The target was a eukaryotic initiation factor 4E family protein from Parabasalia, or possibly one domain of it. This family is known for recognizing the cap of messenger RNA.

Target sequence: MSIEKDGTLYREWTLWYLIPDRYTMKEAAWKDFLHPIADFDTIDKFWAAFNSIEKASLLPKGCRYYVFRKGILPLWEDHANISGHEVSIEHTIAKAKKPKVNDRWEDVLFSVIGESFPYSDKINGVEFTVRTETFKIGVWVSQTPYEVTNAISAELAKLIRWNTPVKVSEIKI

The site was a largely helical surface, bordered by loops and by the start of the target chain. The starting design, a 68-residue minibinder, laid its first helix across it.

Starting binder sequence: MSELERILRRIQIMFEQFENNPKKSKDSSYRKRLRDVVEEADELAKEEGKEDDEEVVEFLEKVKKKLK

Predicted complex (target, then binder):
Amino acid sequence: MSIEKDGTLYREWTLWYLIPDRYTMKEAAWKDFLHPIADFDTIDKFWAAFNSIEKASLLPKGCRYYVFRKGILPLWEDHANISGHEVSIEHTIAKAKKPKVNDRWEDVLFSVIGESFPYSDKINGVEFTVRTETFKIGVWVSQTPYEVTNAISAELAKLIRWNTPVKVSEIKI
Amino acid sequence: MSELERILRRIQIMFEQFENNPKKSKDSSYRKRLRDVVEEADELAKEEGKEDDEEVVEFLEKVKKKLK
Repeated sequence: MSIEKDGTLYREWTLWYLIPDRYTMKEAAWKDFLHPIADFDTIDKFWAAFNSIEKASLLPKGCRYYVFRKGILPLWEDHANISGHEVSIEHTIAKAKKPKVNDRWEDVLFSVIGESFPYSDKINGVEFTVRTETFKIGVWVSQTPYEVTNAISAELAKLIRWNTPVKVSEIKI
Repeated sequence: MSELERILRRIQIMFEQFENNPKKSKDSSYRKRLRDVVEEADELAKEEGKEDDEEVVEFLEKVKKKLK
């Protein structure tokens, strides 16, 4: 077991930022508001990118961060995502302690890029979204049997511990 | 990959930031989060029979020394 040899992650990831137009646009236009920030395949590159962006809980309403496998777009119409599932949990903004929200986002994110989730090879990426009244953390899972999504859901609940139910939603156009 | 290998990778990710960011290394919440993962790694090492694995022991001891 080579723990400290080179700090290489198991795969390459892309960090994305999404800024929706103030004047709501068609769903098909969402890719125009999706911006890649950085690619990384090592721990030090990850931190260089992650330390350069705003804390997730301070994002404006409607904005999102995504961290996805290089080559998979964080869009429902990407072939890797079609017919998969989003496993997510939400926390009411009014009740949230923002530093703790950032900590929970980090814990989930570290588990995704470190591949410590069960069935980690079925995880395409992870998102943080500021919705109207909630923060949302979601793990995007490829098309798999419900056994896989259930195991991932259980791990998400364990990492977050928000006392709100984990939601599983099918990714379809 | 074993559960121990996966959790050690999480520790590596956190420890890199800990070592290179003075604000994080002094942050009591970050230190507690890292300590909790290290404790989980210790239990997994026992369960998987890796208590005498030199790389595992050296790495965890290195992290524990910095957490003191």

At the center, the binder's Ile13 sat among the target's Ile43, Trp47, Phe110 and Ile113. To one side, its third helix faced the target's acidic Asp103, Glu106 and Asp107, while its fourth helix met the target's Ile3 and Glu4.

Nothing here was measured: every structure and outcome is a computed prediction. Each step was made on the best design so far and compared with it. Replaced residues are always the binder's, and the partners they touch are the target's.

## Step 1: position 33

Lysine was put in place of Arg33, which formed salt bridges from the third helix to Asp103, Glu106 and Asp107. The variant underperformed in silico by a large margin and was dropped.

No reliable binding arrangement emerged, so the lysine's contacts were unknown. Charge alone was apparently insufficient, perhaps because arginine's broad guanidinium group can span several carboxylates more easily than lysine's amine.

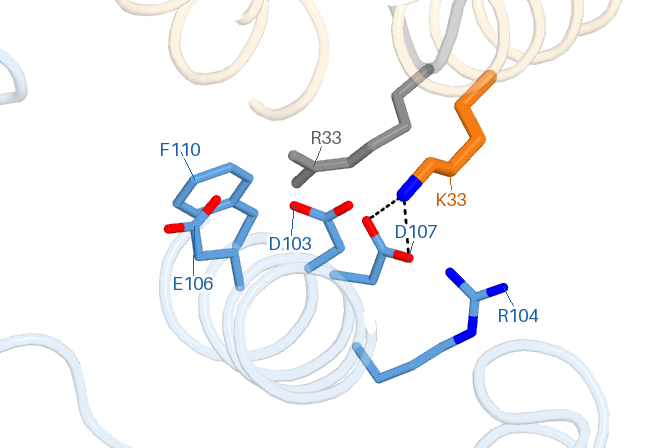
Lysine in place of Arg33 near the target's Asp103, Glu106 and Asp107, with the old side chain gray, the new one orange and target residues blue. The close-ups each come from a single predicted structure, whose polar contacts are dashed; the discussion ignores those that don't recur across predictions.

## Step 2: position 6

This step tried histidine in place of Arg6, a first-helix residue resting against Ser116. It outperformed the starting design in silico and became the best design so far.

His6 lay against Tyr10, Glu115 and Ser116 and hydrogen-bonded to the backbone of Gly114 and Glu115. The binder's Ile13 also reached Leu9, and its Glu55 reached Ser2. A compact ring probably fitted between these target loops better than a long, flexible chain.

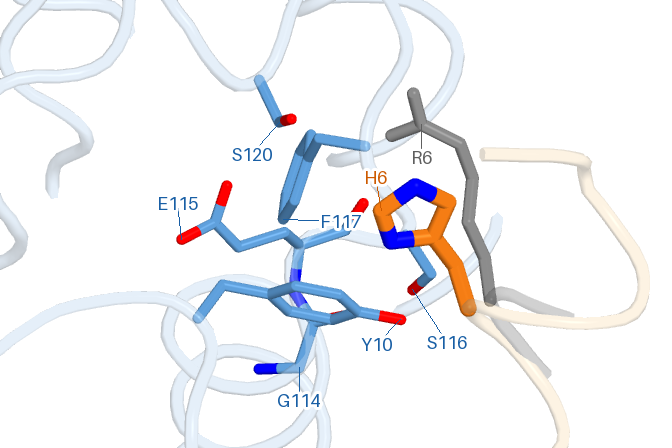
Histidine in place of Arg6, with the target's Tyr10, Gly114, Glu115 and Ser116.

## Step 3: position 55

Aspartate went in place of Glu55, which touched Ser2 and Ile3 from the fourth helix and hydrogen-bonded to the Ile3 backbone. Performance in silico was about level, and glutamate stayed.

The shorter side chain only grazed Met1 and Ile3, suggesting that the hydrogen bond had contributed little.

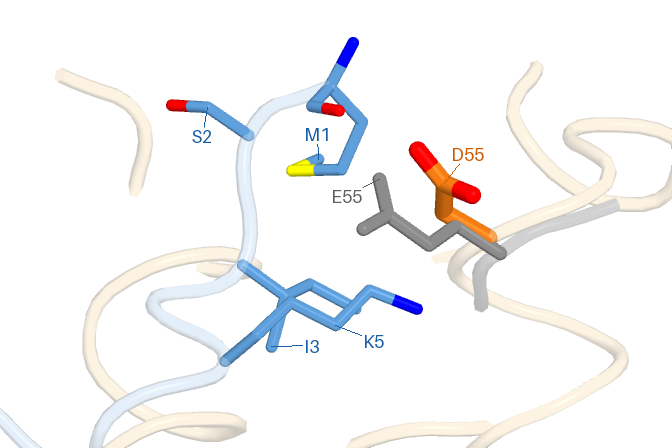
Aspartate in place of Glu55, beside the target's Met1, Ser2 and Ile3.

## Step 4: position 14

The replacement was isoleucine in place of Met14, which leaned on Phe110 from the first helix. The design neither outperformed nor underperformed in silico, so methionine was retained.

Ile14 kept the Phe110 contact, although the binder's Leu8 lost touch with Met1. Either nonpolar shape seemed adequate against the aromatic ring.

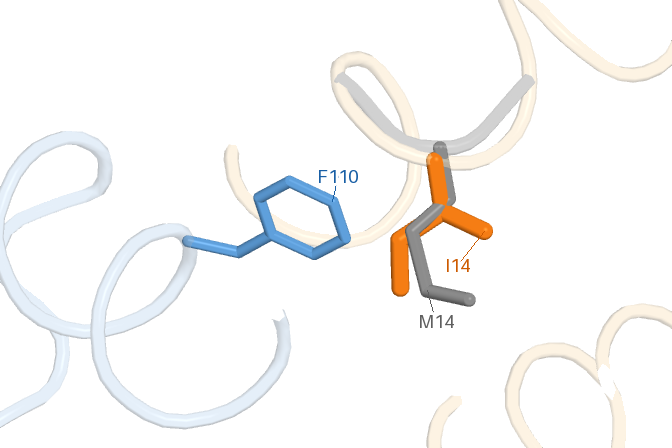
Isoleucine in place of Met14, next to the target's Phe110.

## Step 5: positions 4, 7 and 40

Isoleucine in place of Leu4 and leucine in place of Ile7, both in the first helix, came with glutamine in place of Glu40 in the third. Leu4 had no lasting partner, while Ile7 brushed Ser116 and Glu40 brushed Lys158. The set made no real difference in silico and was not kept.

The new residues remained just as peripheral, which probably explained the tolerance. Elsewhere, the binder's Leu8 gained contact with Ile3, and His6 lost its hydrogen bond to Gly114.

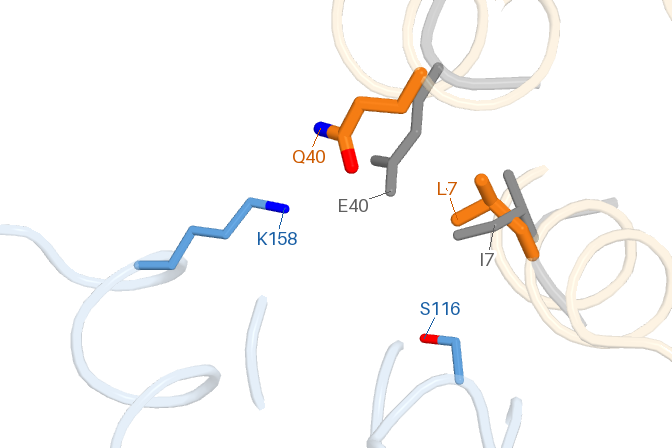
Leucine in place of Ile7 and glutamine in place of Glu40, with the target's Ser116 and Lys158.

## Step 6: positions 5, 6 and 9

The first helix received leucine in place of Glu5, tyrosine in place of His6 and methionine in place of Arg9. Glu5 had touched Met1, His6 had lain between Tyr10 and the Glu115 loop, and Arg9 had touched Tyr10 and hydrogen-bonded to the Thr8 backbone. In silico, the variant roughly matched the best design so far, which stayed unchanged.

Tyr6 kept histidine's neighbors without its hydrogen bonds. Met9 gave up the Thr8 bond and lay against Leu9, Tyr10 and Gly114, while Leu5 touched Met1 and made a backbone hydrogen bond to Tyr10. These new contacts may have offset the lost polar ones.

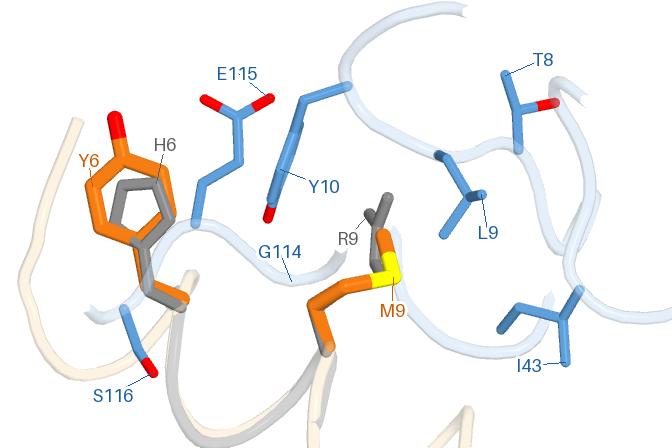
Methionine in place of Arg9 and tyrosine in place of His6, with the target's Thr8, Leu9, Tyr10, Gly114 and Glu115.

## Step 7: positions 5, 17 and 55

This step combined valine in place of Glu5, tryptophan in place of Gln17 and leucine in place of Glu55. Glu5 had touched Met1, and Glu55 had touched Ser2 and Ile3. Gln17, in the first helix, had rested on Trp47 and hydrogen-bonded to Asn51. The combination heavily underperformed in silico and was discarded.

Val5 only skimmed Tyr10, and Leu55 touched Met1 and Ile3 without a hydrogen bond. Trp17 met Trp47 and Asn51 but also lacked its predecessor's bond, and the binder's Glu16 lost Trp47. Crowding near Trp47 was plausible, though no replacement could be singled out.

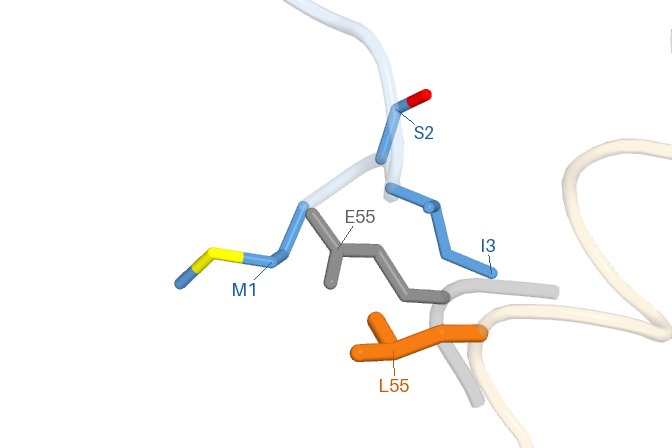
Leucine in place of Glu55, beside the target's Met1, Ser2 and Ile3.

## Step 8: position 14

Aspartate was tried in place of Met14, the nonpolar neighbor of Phe110. The design underperformed severely in silico, and methionine stayed.

Asp14 still touched Phe110, but the binder's Ile13 lost Leu9 and its Arg10 lost Ser111. New salt bridges, from binder Arg10 to Asp107 and binder Lys24 to Asp103, did not compensate. Since isoleucine had been tolerated, the likely cost was pressing a water-loving carboxylate against a hydrophobic ring.

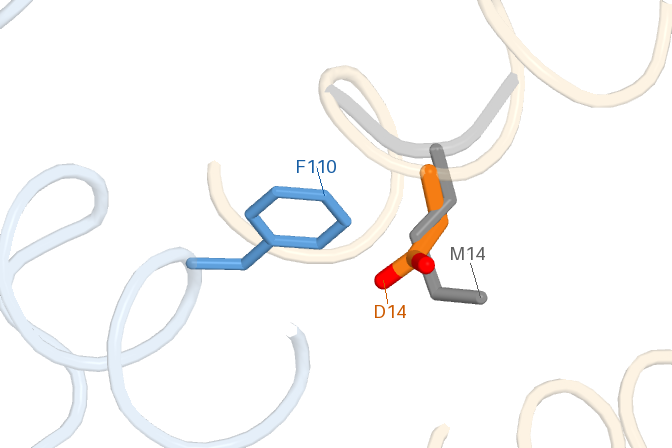
Aspartate in place of Met14, next to the target's Phe110.

## Step 9: position 55

Asparagine went in place of Glu55, the residue hydrogen-bonded to the Ile3 backbone. The result in silico was essentially unchanged, and the replacement was not carried forward.

Like aspartate, Asn55 made only faint contact with Met1 and Ile3. Neither length nor charge appeared important here.

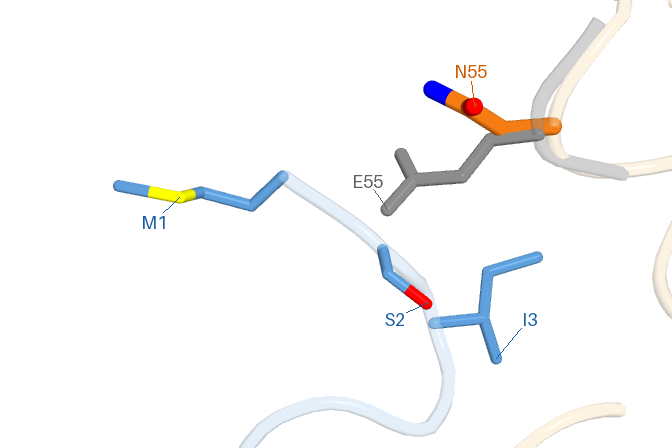
Asparagine in place of Glu55, beside the target's Met1, Ser2 and Ile3.

## Step 10: position 8

Histidine was put in place of Leu8, which touched Met1 from the first helix. This variant underperformed in silico and was set aside.

His8 met Ile3 instead. The binder's Gln12 stopped resting against Ile3, its Glu55 lost Ser2, and His6 lost the Gly114 hydrogen bond. A polar ring may have suited this nonpolar corner less well than leucine, unsettling its neighbors.

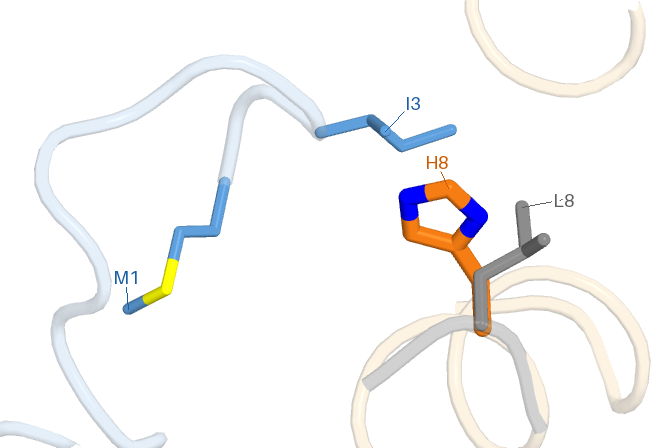
Histidine in place of Leu8, with the target's Met1 and Ile3.

## Step 11: position 16

The replacement was arginine in place of Glu16, which lay against Ile43 and Trp47 from the first helix. Outperforming in silico, the variant became the best design so far, carrying His6 and Arg16.

Arg16 kept both contacts and added a salt bridge to Asp44. The charge reversal probably helped by offering that acid a partner while the long side chain still covered the hydrophobic surface.

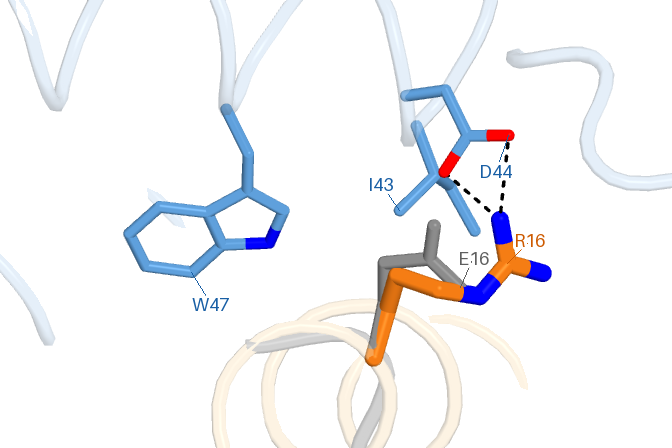
Arginine in place of Glu16, with the target's Ile43, Asp44 and Trp47.

## Step 12: positions 1, 9 and 12

Proline in place of Met1 came with lysine in place of Arg9 and arginine in place of Gln12. The binder's terminal Met1 had no stable partner by then. In the first helix, Arg9 touched Tyr10 and bonded to the Thr8 backbone, while Gln12 touched Ile3 and Ile43 and bonded to the Ile3 backbone. The set outperformed in silico, and all three replacements were kept.

Pro1 rested on Tyr10. Lys9 retained arginine's partners and added a salt bridge to Asp6 and a further hydrogen bond to Thr8. Arg12 left Ile43 and bonded to the backbone of Ile3, Glu4 and Asp6. A closer fit to the target's opening segment was the likely benefit, though individual contributions were not separated.

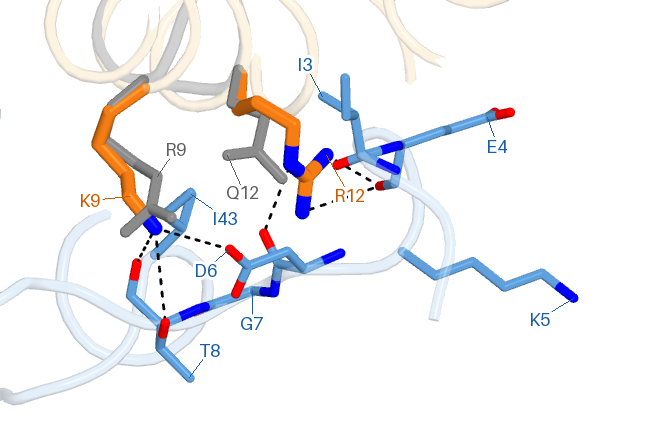
Lysine in place of Arg9 and arginine in place of Gln12, with the target's Ile3, Glu4, Asp6 and Thr8.

## Step 13: positions 10, 30 and 44

Glutamine in place of Arg10 joined two third-helix replacements, tryptophan in place of Tyr30 and isoleucine in place of Leu44. Arg10 had touched Phe110 and hydrogen-bonded to Ser111 and Ser116. Tyr30 had brushed Trp47 and Glu106, and Leu44 had no regular partner. In silico the variant greatly underperformed, and it was dropped.

None of the new residues held a consistent target contact, and the binder's His6 and Arg12 each lost a hydrogen bond. Losing Arg10's interactions was a reasonable suspect, but the other replacements might have disturbed the binder's fold.

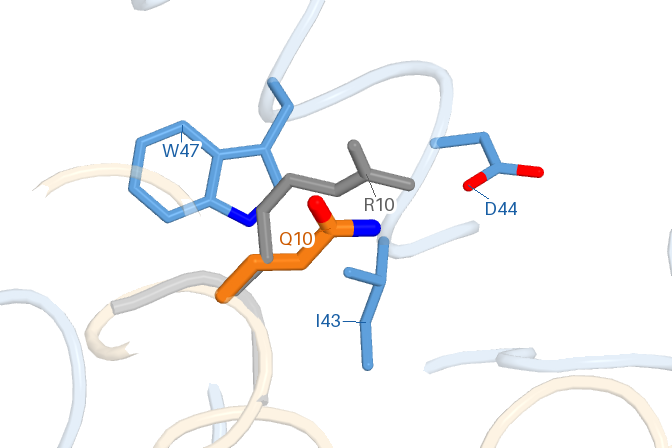
Glutamine in place of Arg10, with the old binder laid onto the new pose and the target's Ile43, Asp44 and Trp47 drawn.

## Step 14: positions 5, 7 and 13

The first helix received tyrosine in place of Glu5, threonine in place of Ile7 and leucine in place of Ile13. Glu5 and Ile7 had only grazed Tyr10 and Ser116, respectively, whereas Ile13 was surrounded by Leu9, Ile43, Phe46, Trp47, Phe110 and Ile113. The design underperformed in silico by a wide margin and was not kept.

The binder sat differently, with Tyr5 and Thr7 making no sustained contact. Leu13 kept most of the pocket but lost Leu9 and a backbone hydrogen bond to Trp47. The pocket may have preferred isoleucine's branching, although that replacement was not tested alone.

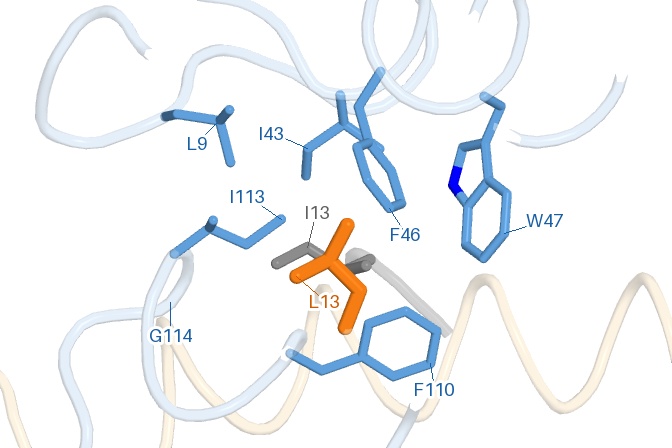
Leucine in place of Ile13, among the target's Leu9, Ile43, Phe46, Trp47, Phe110 and Ile113.

## Step 15: positions 17, 19 and 59

This step combined asparagine in place of Gln17, aspartate in place of Glu19 and methionine in place of Phe59. Gln17 had engaged Trp47 and Asn51, Glu19 had sat near the like-charged Glu4, and Phe59 had covered Ile3 and Glu4 from the fourth helix. The variant underperformed sharply in silico and was discarded.

The binder could not be placed with any certainty, so no new contacts explained the result. Shorter reach at position 17 or loss of the ring at 59 might have contributed.

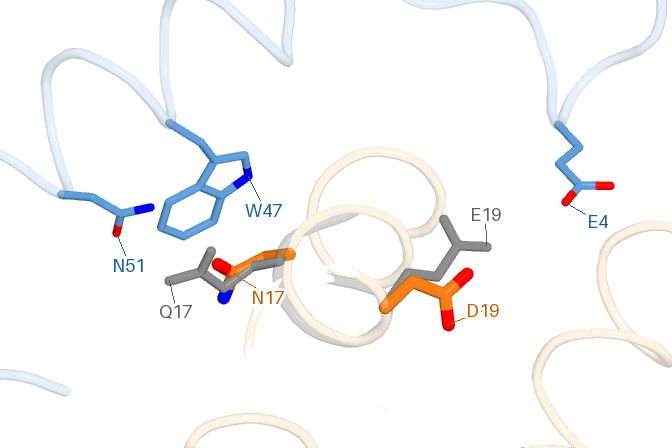
Asparagine in place of Gln17 and aspartate in place of Glu19, laid onto the earlier design's pose beside the target's Glu4, Trp47 and Asn51.

## The resulting design

The overall best came from step 12 and carried Pro1, His6, Lys9, Arg12 and Arg16. It far outperformed the starting design in silico, with a confidently predicted interface.

Final binder sequence: PSELEHILKRIRIMFRQFENNPKKSKDSSYRKRLRDVVEEADELAKEEGKEDDEEVVEFLEKVKKKLK

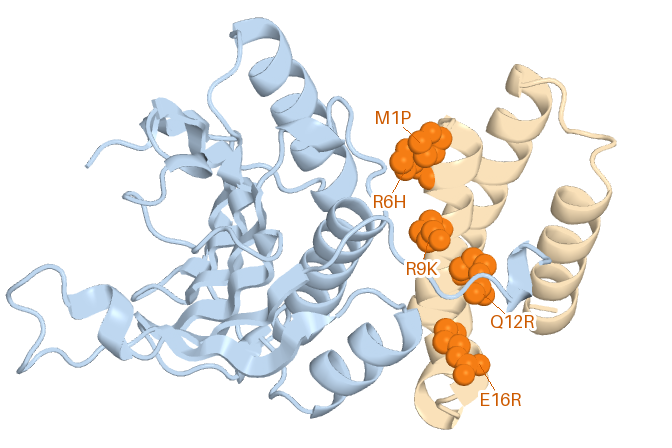
The whole final complex, with the target pale blue, the binder pale orange and side chains that differ from the start as orange spheres.

## What the predictions favored

The predictions favored a nonpolar center, with binder Ile13 in the pocket around the target's Trp47 and methionine or isoleucine at position 14 against Phe110. Around it, they favored positive side chains facing target acids: Arg33 at the Asp103, Glu106 and Asp107 cluster, and Arg16 at Asp44. Histidine at binder position 6 suited the loops near Tyr10 and Glu115. Lys9 and Arg12, supported only as a set with Pro1, engaged the start of the target chain.

The replacements to avoid were lysine at binder position 33, aspartate at 14 and, less severely, histidine at 8. Binder Arg10, Ile13, Gln17 and Phe59 looked worth preserving, although they were changed only in combinations. Position 55 accepted shorter polar residues, and positions 4, 7 and 40 tolerated conservative replacements without predicted gain.